# Substitutions in a nanobody against a bacterial XRE family transcriptional regulator

Target, the XRE family regulator: MRMHNPPHPGEVLKSLCLEPLGLSVTEAAEALGVSRKTLSSILNGRAGISPEMAIRLSMAFGTSAESWLNQQSMFDLWQAERRGPKPRVRRFKPTHREPNNGLEPTH

Starting nanobody, numbered sequentially: EVQLVESGGGLVQPGGSLRLSCAASGFTFSQSPMSWVRQAPGKGLEWVADIFINNDKTYYVDSVKGRFTISRDNAKKSLYLQMNSLRAEDTAVYYCARYTLPSFLNGGIDHRGQGTLVTVSS

Predicted complex (target, then binder):
Amino acid sequence: MRMHNPPHPGEVLKSLCLEPLGLSVTEAAEALGVSRKTLSSILNGRAGISPEMAIRLSMAFGTSAESWLNQQSMFDLWQAERRGPKPRVRRFKPTHREPNNGLEPTH
Amino acid sequence: EVQLVESGGGLVQPGGSLRLSCAASGFTFSQSPMSWVRQAPGKGLEWVADIFINNDKTYYVDSVKGRFTISRDNAKKSLYLQMNSLRAEDTAVYYCARYTLPSFLNGGIDHRGQGTLVTVSS
């Protein structure tokens, strides 16, 4: 299930992590081992969650790193789908070859 | 401690409307994303709608888009589901659900209420 207009991961971090714990940006940056500038950029929605940041967040807040990256991807996809006209893209037809290319479940 | 109490269910004819309410207590409602989920007879739990911490970020399963509206009143610690143009397939027990950070990021709920039954019958 995909959220309509999903929040930027920085908004999730701010609203669901920092604010409930009463953490300042300075305190959180220190705990995460990053500069205040780096964290502030994420919280303001100016930067995304890198894999390295996702690992730090997972360690700090007890979530999976994959979940933070997934939140970033959902946000980015939603923004791209709403930004301007859709691209002109030609659909390729699948190539299907009978002798060697069965699409059977094998594993 | 955490309590979610749903109300507003009932029997309604196809095409009718109902408004579900959920009273929340025992946690900081304004900082919790919320959901309506439902369970039709003999089926698993289905997410119906999500709402973040304010009314500007909402999601609906495709089958209810344009018919259902999720909303919240943080001052009253209340969650709502306006259901219009009801269909037989909307028959289910409807649960108010909250997320914590881990459950939100994993796409799972943390707590749900006891539910309110909605029956749409011709």

All structures and outcomes were computed by comparing predicted interfaces, not measured.

## p.Phe52Lys

Phe52, in the nanobody's CDR2 loop, lay against target Pro7, Glu11 and Leu16. Judged against the starting design, the lysine mutant's predicted hold was looser. It could not be placed reliably, but a charge probably suited this largely nonpolar patch poorly.

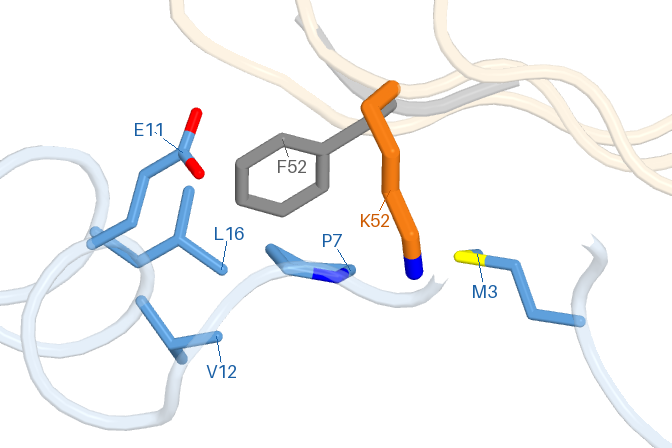
p.Phe52Lys overlaid on the earlier pose, with the old side chain gray, the new one orange and target residues, including Pro7, Glu11 and Leu16, blue. Dashes in these pictures mark polar contacts in a single prediction; the text counts only contacts that most of the models share.

## p.Phe104Pro

Phe104 in CDR3 touched target Met3, Pro7, Val12 and Leu16. Predicted binding after the proline substitution was reduced. No dependable binding geometry emerged; proline may have removed hydrophobic surface or distorted the loop.

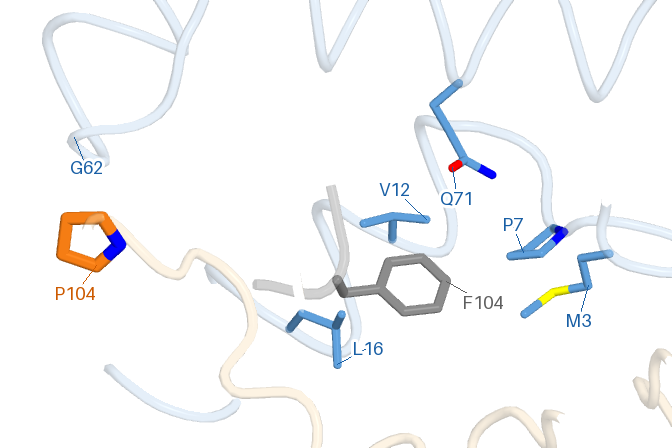
p.Phe104Pro overlaid on the earlier pose, near target Met3, Pro7, Val12 and Leu16.

## p.Phe52Leu and p.Lys57Asn

This mutant changed CDR2 residues Phe52, which contacted target Pro7, Glu11 and Leu16, and Lys57, which also met Pro7. The computed verdict was unfavorable. Its placement was uncertain, and neither substitution could be blamed alone.

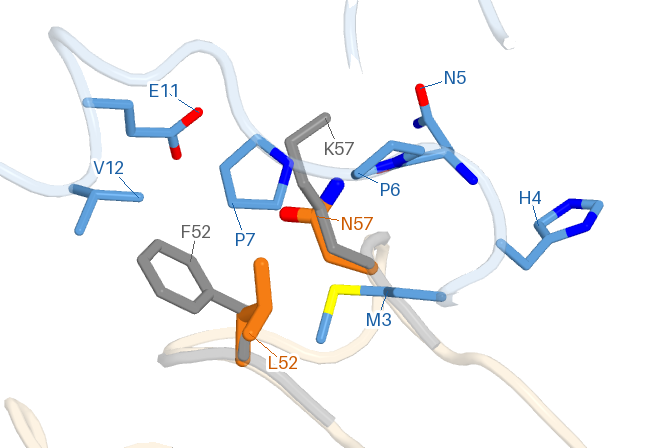
p.Phe52Leu and p.Lys57Asn overlaid on the earlier pose, near target Pro7 and Glu11.

## p.Pro102Glu

Pro102 in CDR3 had no consistent target contact. With glutamate there, the predicted hold was firmer, and this mutant became the current lead. Glu102 hydrogen-bonded to target Ser64, including its backbone, and Ser67, suggesting that the carboxylate had found well-placed donors. Elsewhere, nanobody Lys57 gained a salt bridge to target Glu11, and framework residues Val37 and Trp47 reached target Met1 and Met3, respectively.

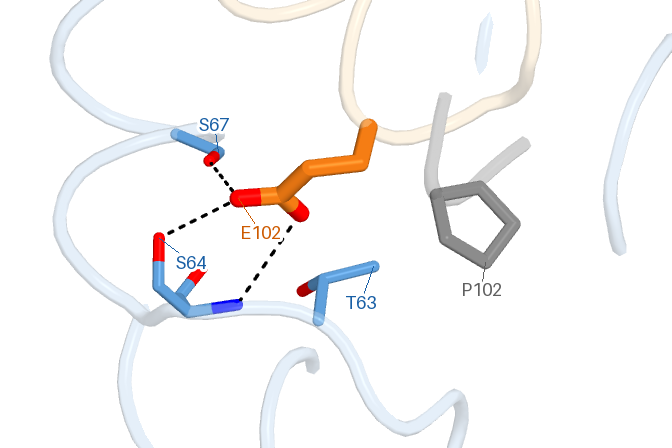
p.Pro102Glu with target Thr63, Ser64 and Ser67.

## p.Lys57His and p.Gly107Leu

Nanobody Lys57 paired with target Glu11, while Gly107 in CDR3 grazed target Met1, Met3 and Met74. Modelled binding after both substitutions was reduced. His57 hydrogen-bonded to target Asn5 and touched Pro7, whereas Leu107 found no stable partner. The lost salt bridge may have mattered, but the two effects were not separated.

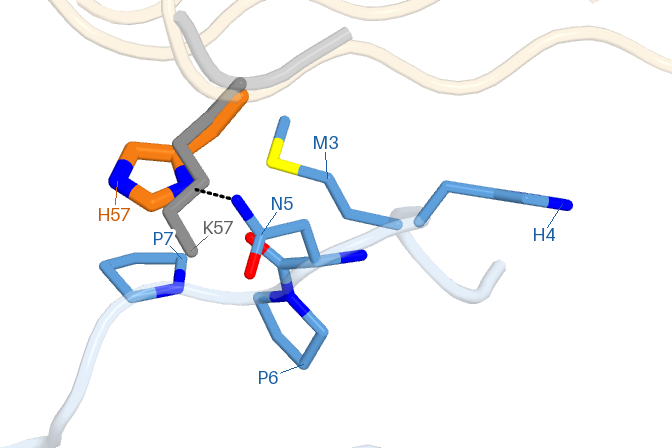
p.Lys57His near target Asn5 and Pro7, with the earlier nanobody overlaid on the new pose.

## p.Ile53Leu

Ile53 in CDR2 only brushed target Ser15 and Leu16. For leucine, the computed verdict was strongly favorable, and the substitution joined p.Pro102Glu in the current lead. Leu53 settled against target Leu16. The two side chains are isomers, so moving the branch away from the backbone probably improved the fit to this helix.

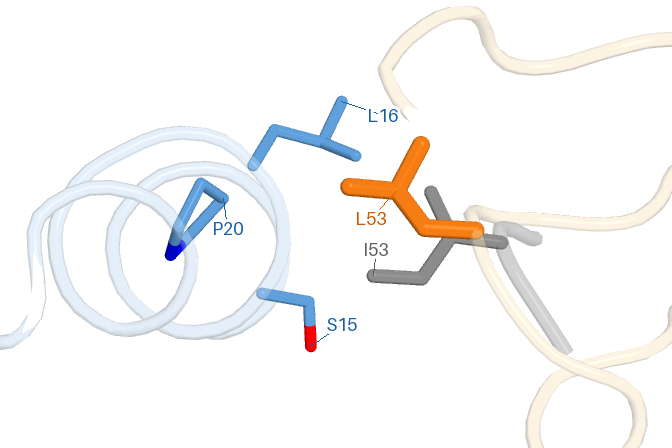
p.Ile53Leu with target Ser15, Leu16 and Pro20.

## p.Leu105Phe

Leu105 in CDR3 sat among target Thr63, Ser67, Trp68 and Gln71, sharing a backbone hydrogen bond with Gln71. Against the current lead, the phenylalanine mutant's predicted hold was far looser. Phe105 reached target Val12 but lost Gln71, the nanobody shifted, and its Leu53 left target Leu16. The ring seemed too bulky for the site.

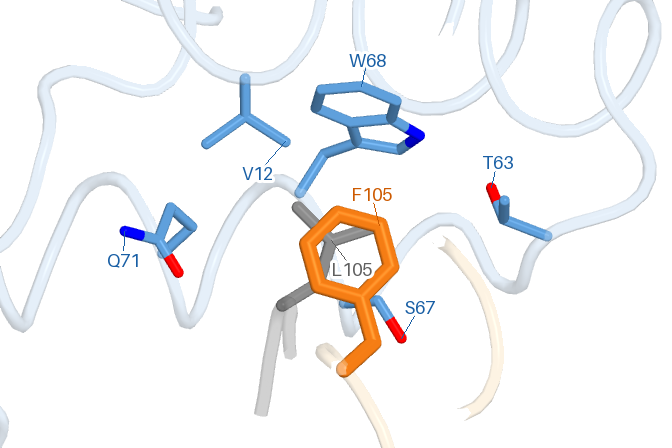
p.Leu105Phe with target Val12, Thr63, Ser67, Trp68 and Gln71.

## p.Gly107Trp

Nanobody Gly107 lay at the fringe of target Met1, Met3 and Met74. Predicted binding after the tryptophan substitution was greatly reduced. Trp107 contacted target Arg2, Met3 and Met74, but nanobody Leu105 lost its backbone bond to target Gln71. Accommodating a large side chain probably disturbed the loop.

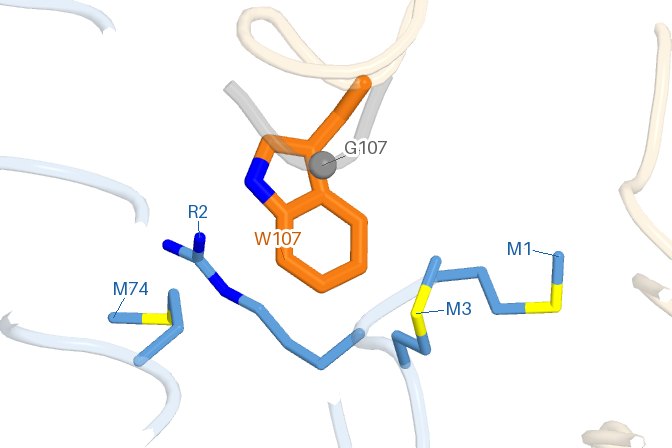
p.Gly107Trp with target Met1, Arg2, Met3 and Met74.

## p.Lys57Ala

Nanobody Lys57 rested against target Glu11 and formed a salt bridge with it. For alanine, the modelled verdict was strongly unfavorable. Ala57 made no lasting contact, and nanobody Glu102 lost its bonds to target Ser64. This single substitution suggested that lysine's reach and charge helped position the wider interface.

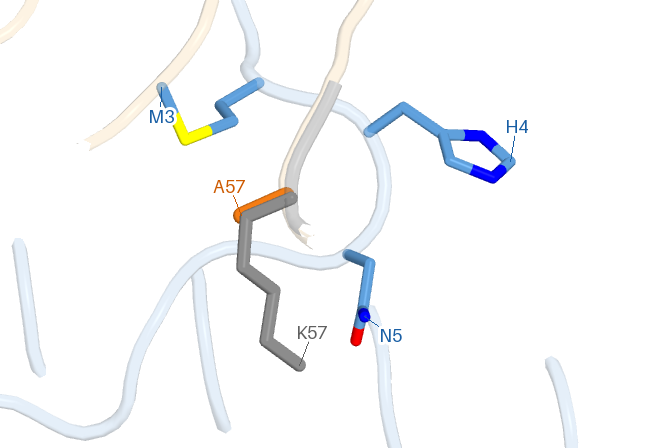
p.Lys57Ala near target Met3, His4 and Asn5, with the earlier nanobody overlaid on the new pose.

## p.Pro33Glu

Pro33 in CDR1 touched target Leu16. The glutamate mutant's predicted hold was much looser than the current lead's. No trustworthy arrangement was obtained, although burying a carboxylate beside leucine would probably have been costly.

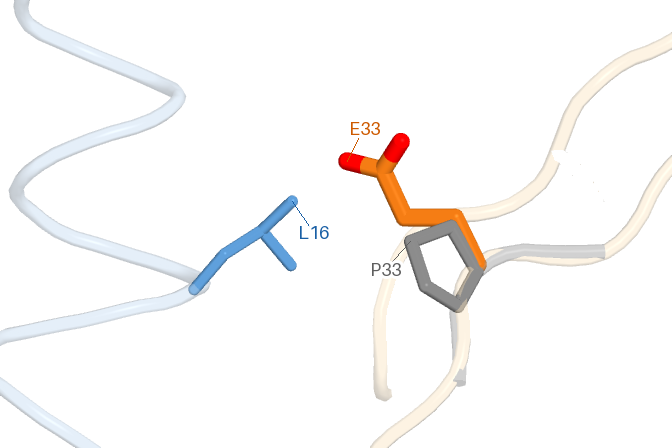
p.Pro33Glu overlaid on the earlier pose, beside target Leu16.

## p.Pro33Trp

The same nanobody proline, next to target Leu16, was changed to tryptophan. Computed binding was sharply reduced. Trp33 spread across target Pro7, Glu11, Val12, Ser15 and Leu16, while nanobody Phe52 and Leu53 lost target Ser15 and Leu16, respectively. The indole apparently crowded its neighbors, and both mutants at this position pointed to a need for something compact.

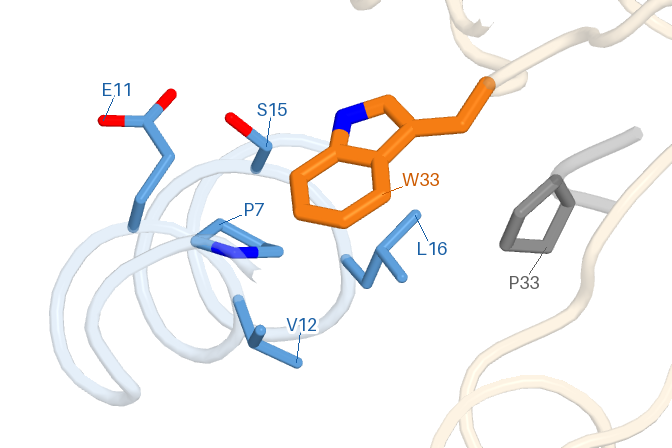
p.Pro33Trp with target Pro7, Glu11, Val12, Ser15 and Leu16.

## p.Phe52Ile

In the current lead, Phe52 covered target Pro7, Glu11, Val12, Ser15 and Leu16. The predicted verdict on isoleucine was strongly unfavorable. Ile52 kept only Leu16, and nanobody Leu105 lost target Thr63. Coverage was probably given up without compensation elsewhere.

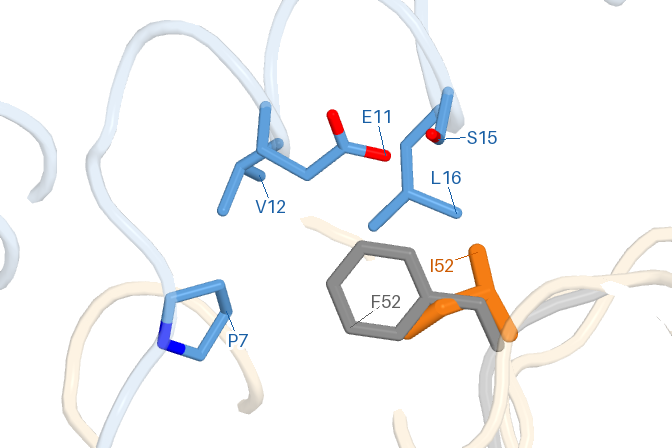
p.Phe52Ile with target Pro7, Glu11, Val12, Ser15 and Leu16.

## p.Leu105Tyr

Tyrosine replaced nanobody Leu105, which had nestled among target Thr63, Ser67, Trp68 and Gln71. The modelled hold was far looser than the current lead's. The mutant could not be positioned with certainty, but, as with phenylalanine, an aromatic ring likely fitted poorly.

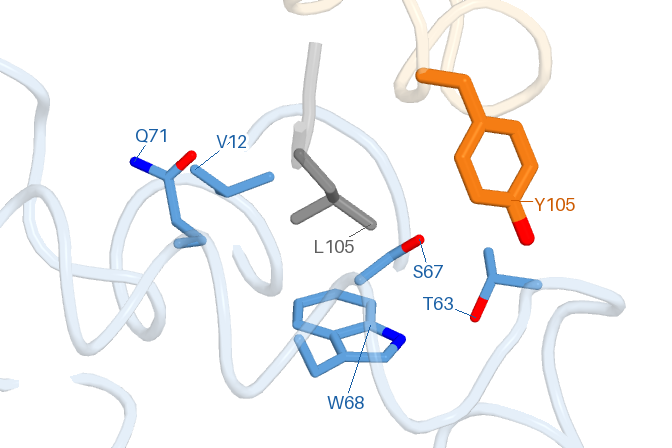
p.Leu105Tyr overlaid on the earlier pose, near target Thr63, Ser67, Trp68 and Gln71.

## p.Tyr59Met

Tyr59 in CDR2 made only glancing contact with target Asn5, Pro7 and Glu11. Predicted binding after the methionine substitution was reduced. Met59 lay against target Asn5, and nanobody Gln31 regained target Pro20, so the contacts did not explain the decline.

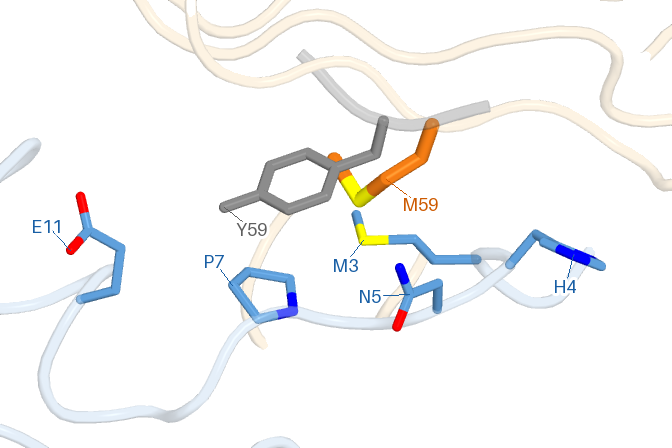
p.Tyr59Met with target Asn5, Pro7 and Glu11.

## p.Phe52Leu and p.Tyr99His

Nanobody Phe52 spanned target Pro7, Glu11, Val12, Ser15 and Leu16, whereas Tyr99 in CDR3 had no persistent target contact. The computed verdict on the pair was favorable, and both entered the current lead.

Leu52 merely skimmed target Glu11, Ser15 and Leu16, and His99 had no regular partner on the target. However, nanobody Asp50, Tyr59 and Leu105 gained target Met3, Pro7 and Val12, respectively, which may have offset the lost ring. Neither substitution could be credited alone, and p.Phe52Leu had earlier fared worse alongside p.Lys57Asn.

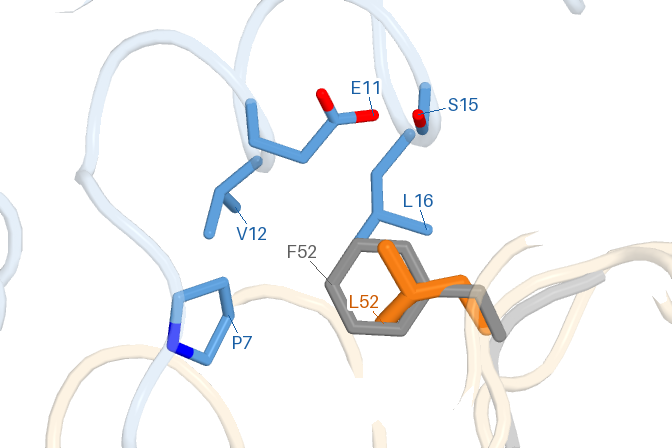
p.Phe52Leu with target Pro7, Glu11, Val12, Ser15 and Leu16.

## p.Glu102Arg

Nanobody Glu102 hydrogen-bonded to target Ser64 and Ser67. Judged against the current lead, the arginine mutant's predicted hold was far looser. Arg102 only grazed target Gly62, and nanobody Leu105 lost target Val12 and its backbone bond to Gln71. A long, positive hydrogen-bond donor probably could not stand in for an acceptor.

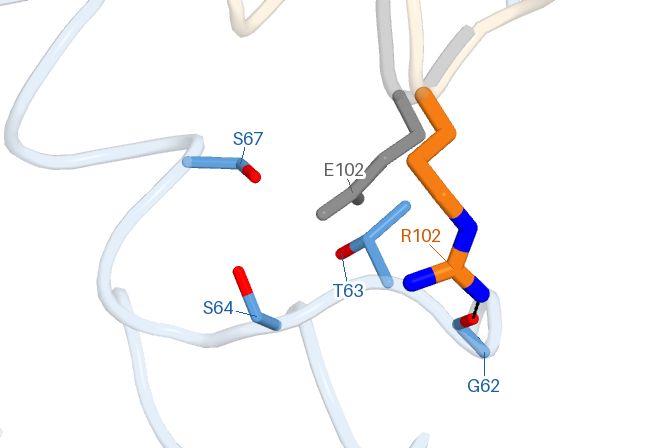
p.Glu102Arg with target Gly62, Thr63, Ser64 and Ser67.

## The design carrying p.Phe52Leu, p.Ile53Leu, p.Tyr99His and p.Pro102Glu

The best design combined these four substitutions. Its predicted binding was far better than the starting nanobody's, and its interface was modelled with confidence.

Its sequence: EVQLVESGGGLVQPGGSLRLSCAASGFTFSQSPMSWVRQAPGKGLEWVADILLNNDKTYYVDSVKGRFTISRDNAKKSLYLQMNSLRAEDTAVYYCARHTLESFLNGGIDHRGQGTLVTVSS

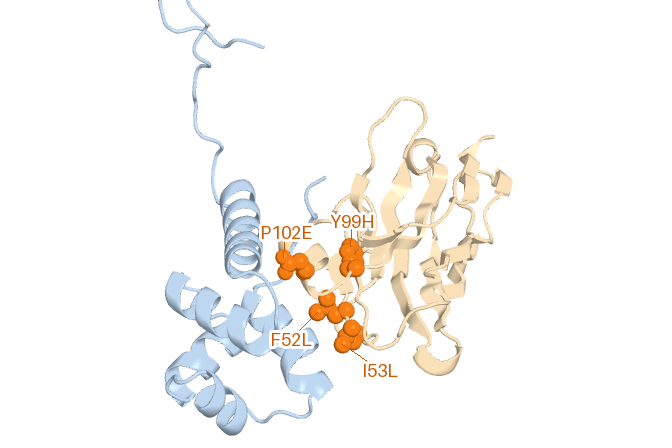
The whole complex, with the target pale blue, the nanobody pale orange and the side chains that differ from the start as orange spheres.

## What the target wanted from a binder

The predictions favored closely fitted nonpolar side chains. Nanobody Pro33, Leu53 and Leu101 surrounded target Leu16; Phe104 covered target Met3, Pro7 and Val12; and Leu105 sat against target Val12, Thr63, Ser67, Trp68 and Gln71. Nanobody Val37, Leu45, Trp47 and Ile109 gathered around target Met1, although those positions were not varied.

Among polar residues, the predictions favored an acceptor, glutamate, at nanobody position 102 for target Ser64 and Ser67, and lysine at 57 for target Glu11. Nanobody Asn106 added hydrogen bonds to target Ser67 and Asn70, and framework Asp62 paired with target Arg82. Leucine at nanobody position 52 was favored only in the mutant that also carried His99.

On the nanobody, the predictions disfavored aromatic rings at 105, tryptophan at 33 or 107, glutamate at 33, lysine or isoleucine at 52, alanine at 57, methionine at 59, proline at 104 and arginine at 102. Larger side chains that touched more of the target still fared worse when neighboring interactions were lost.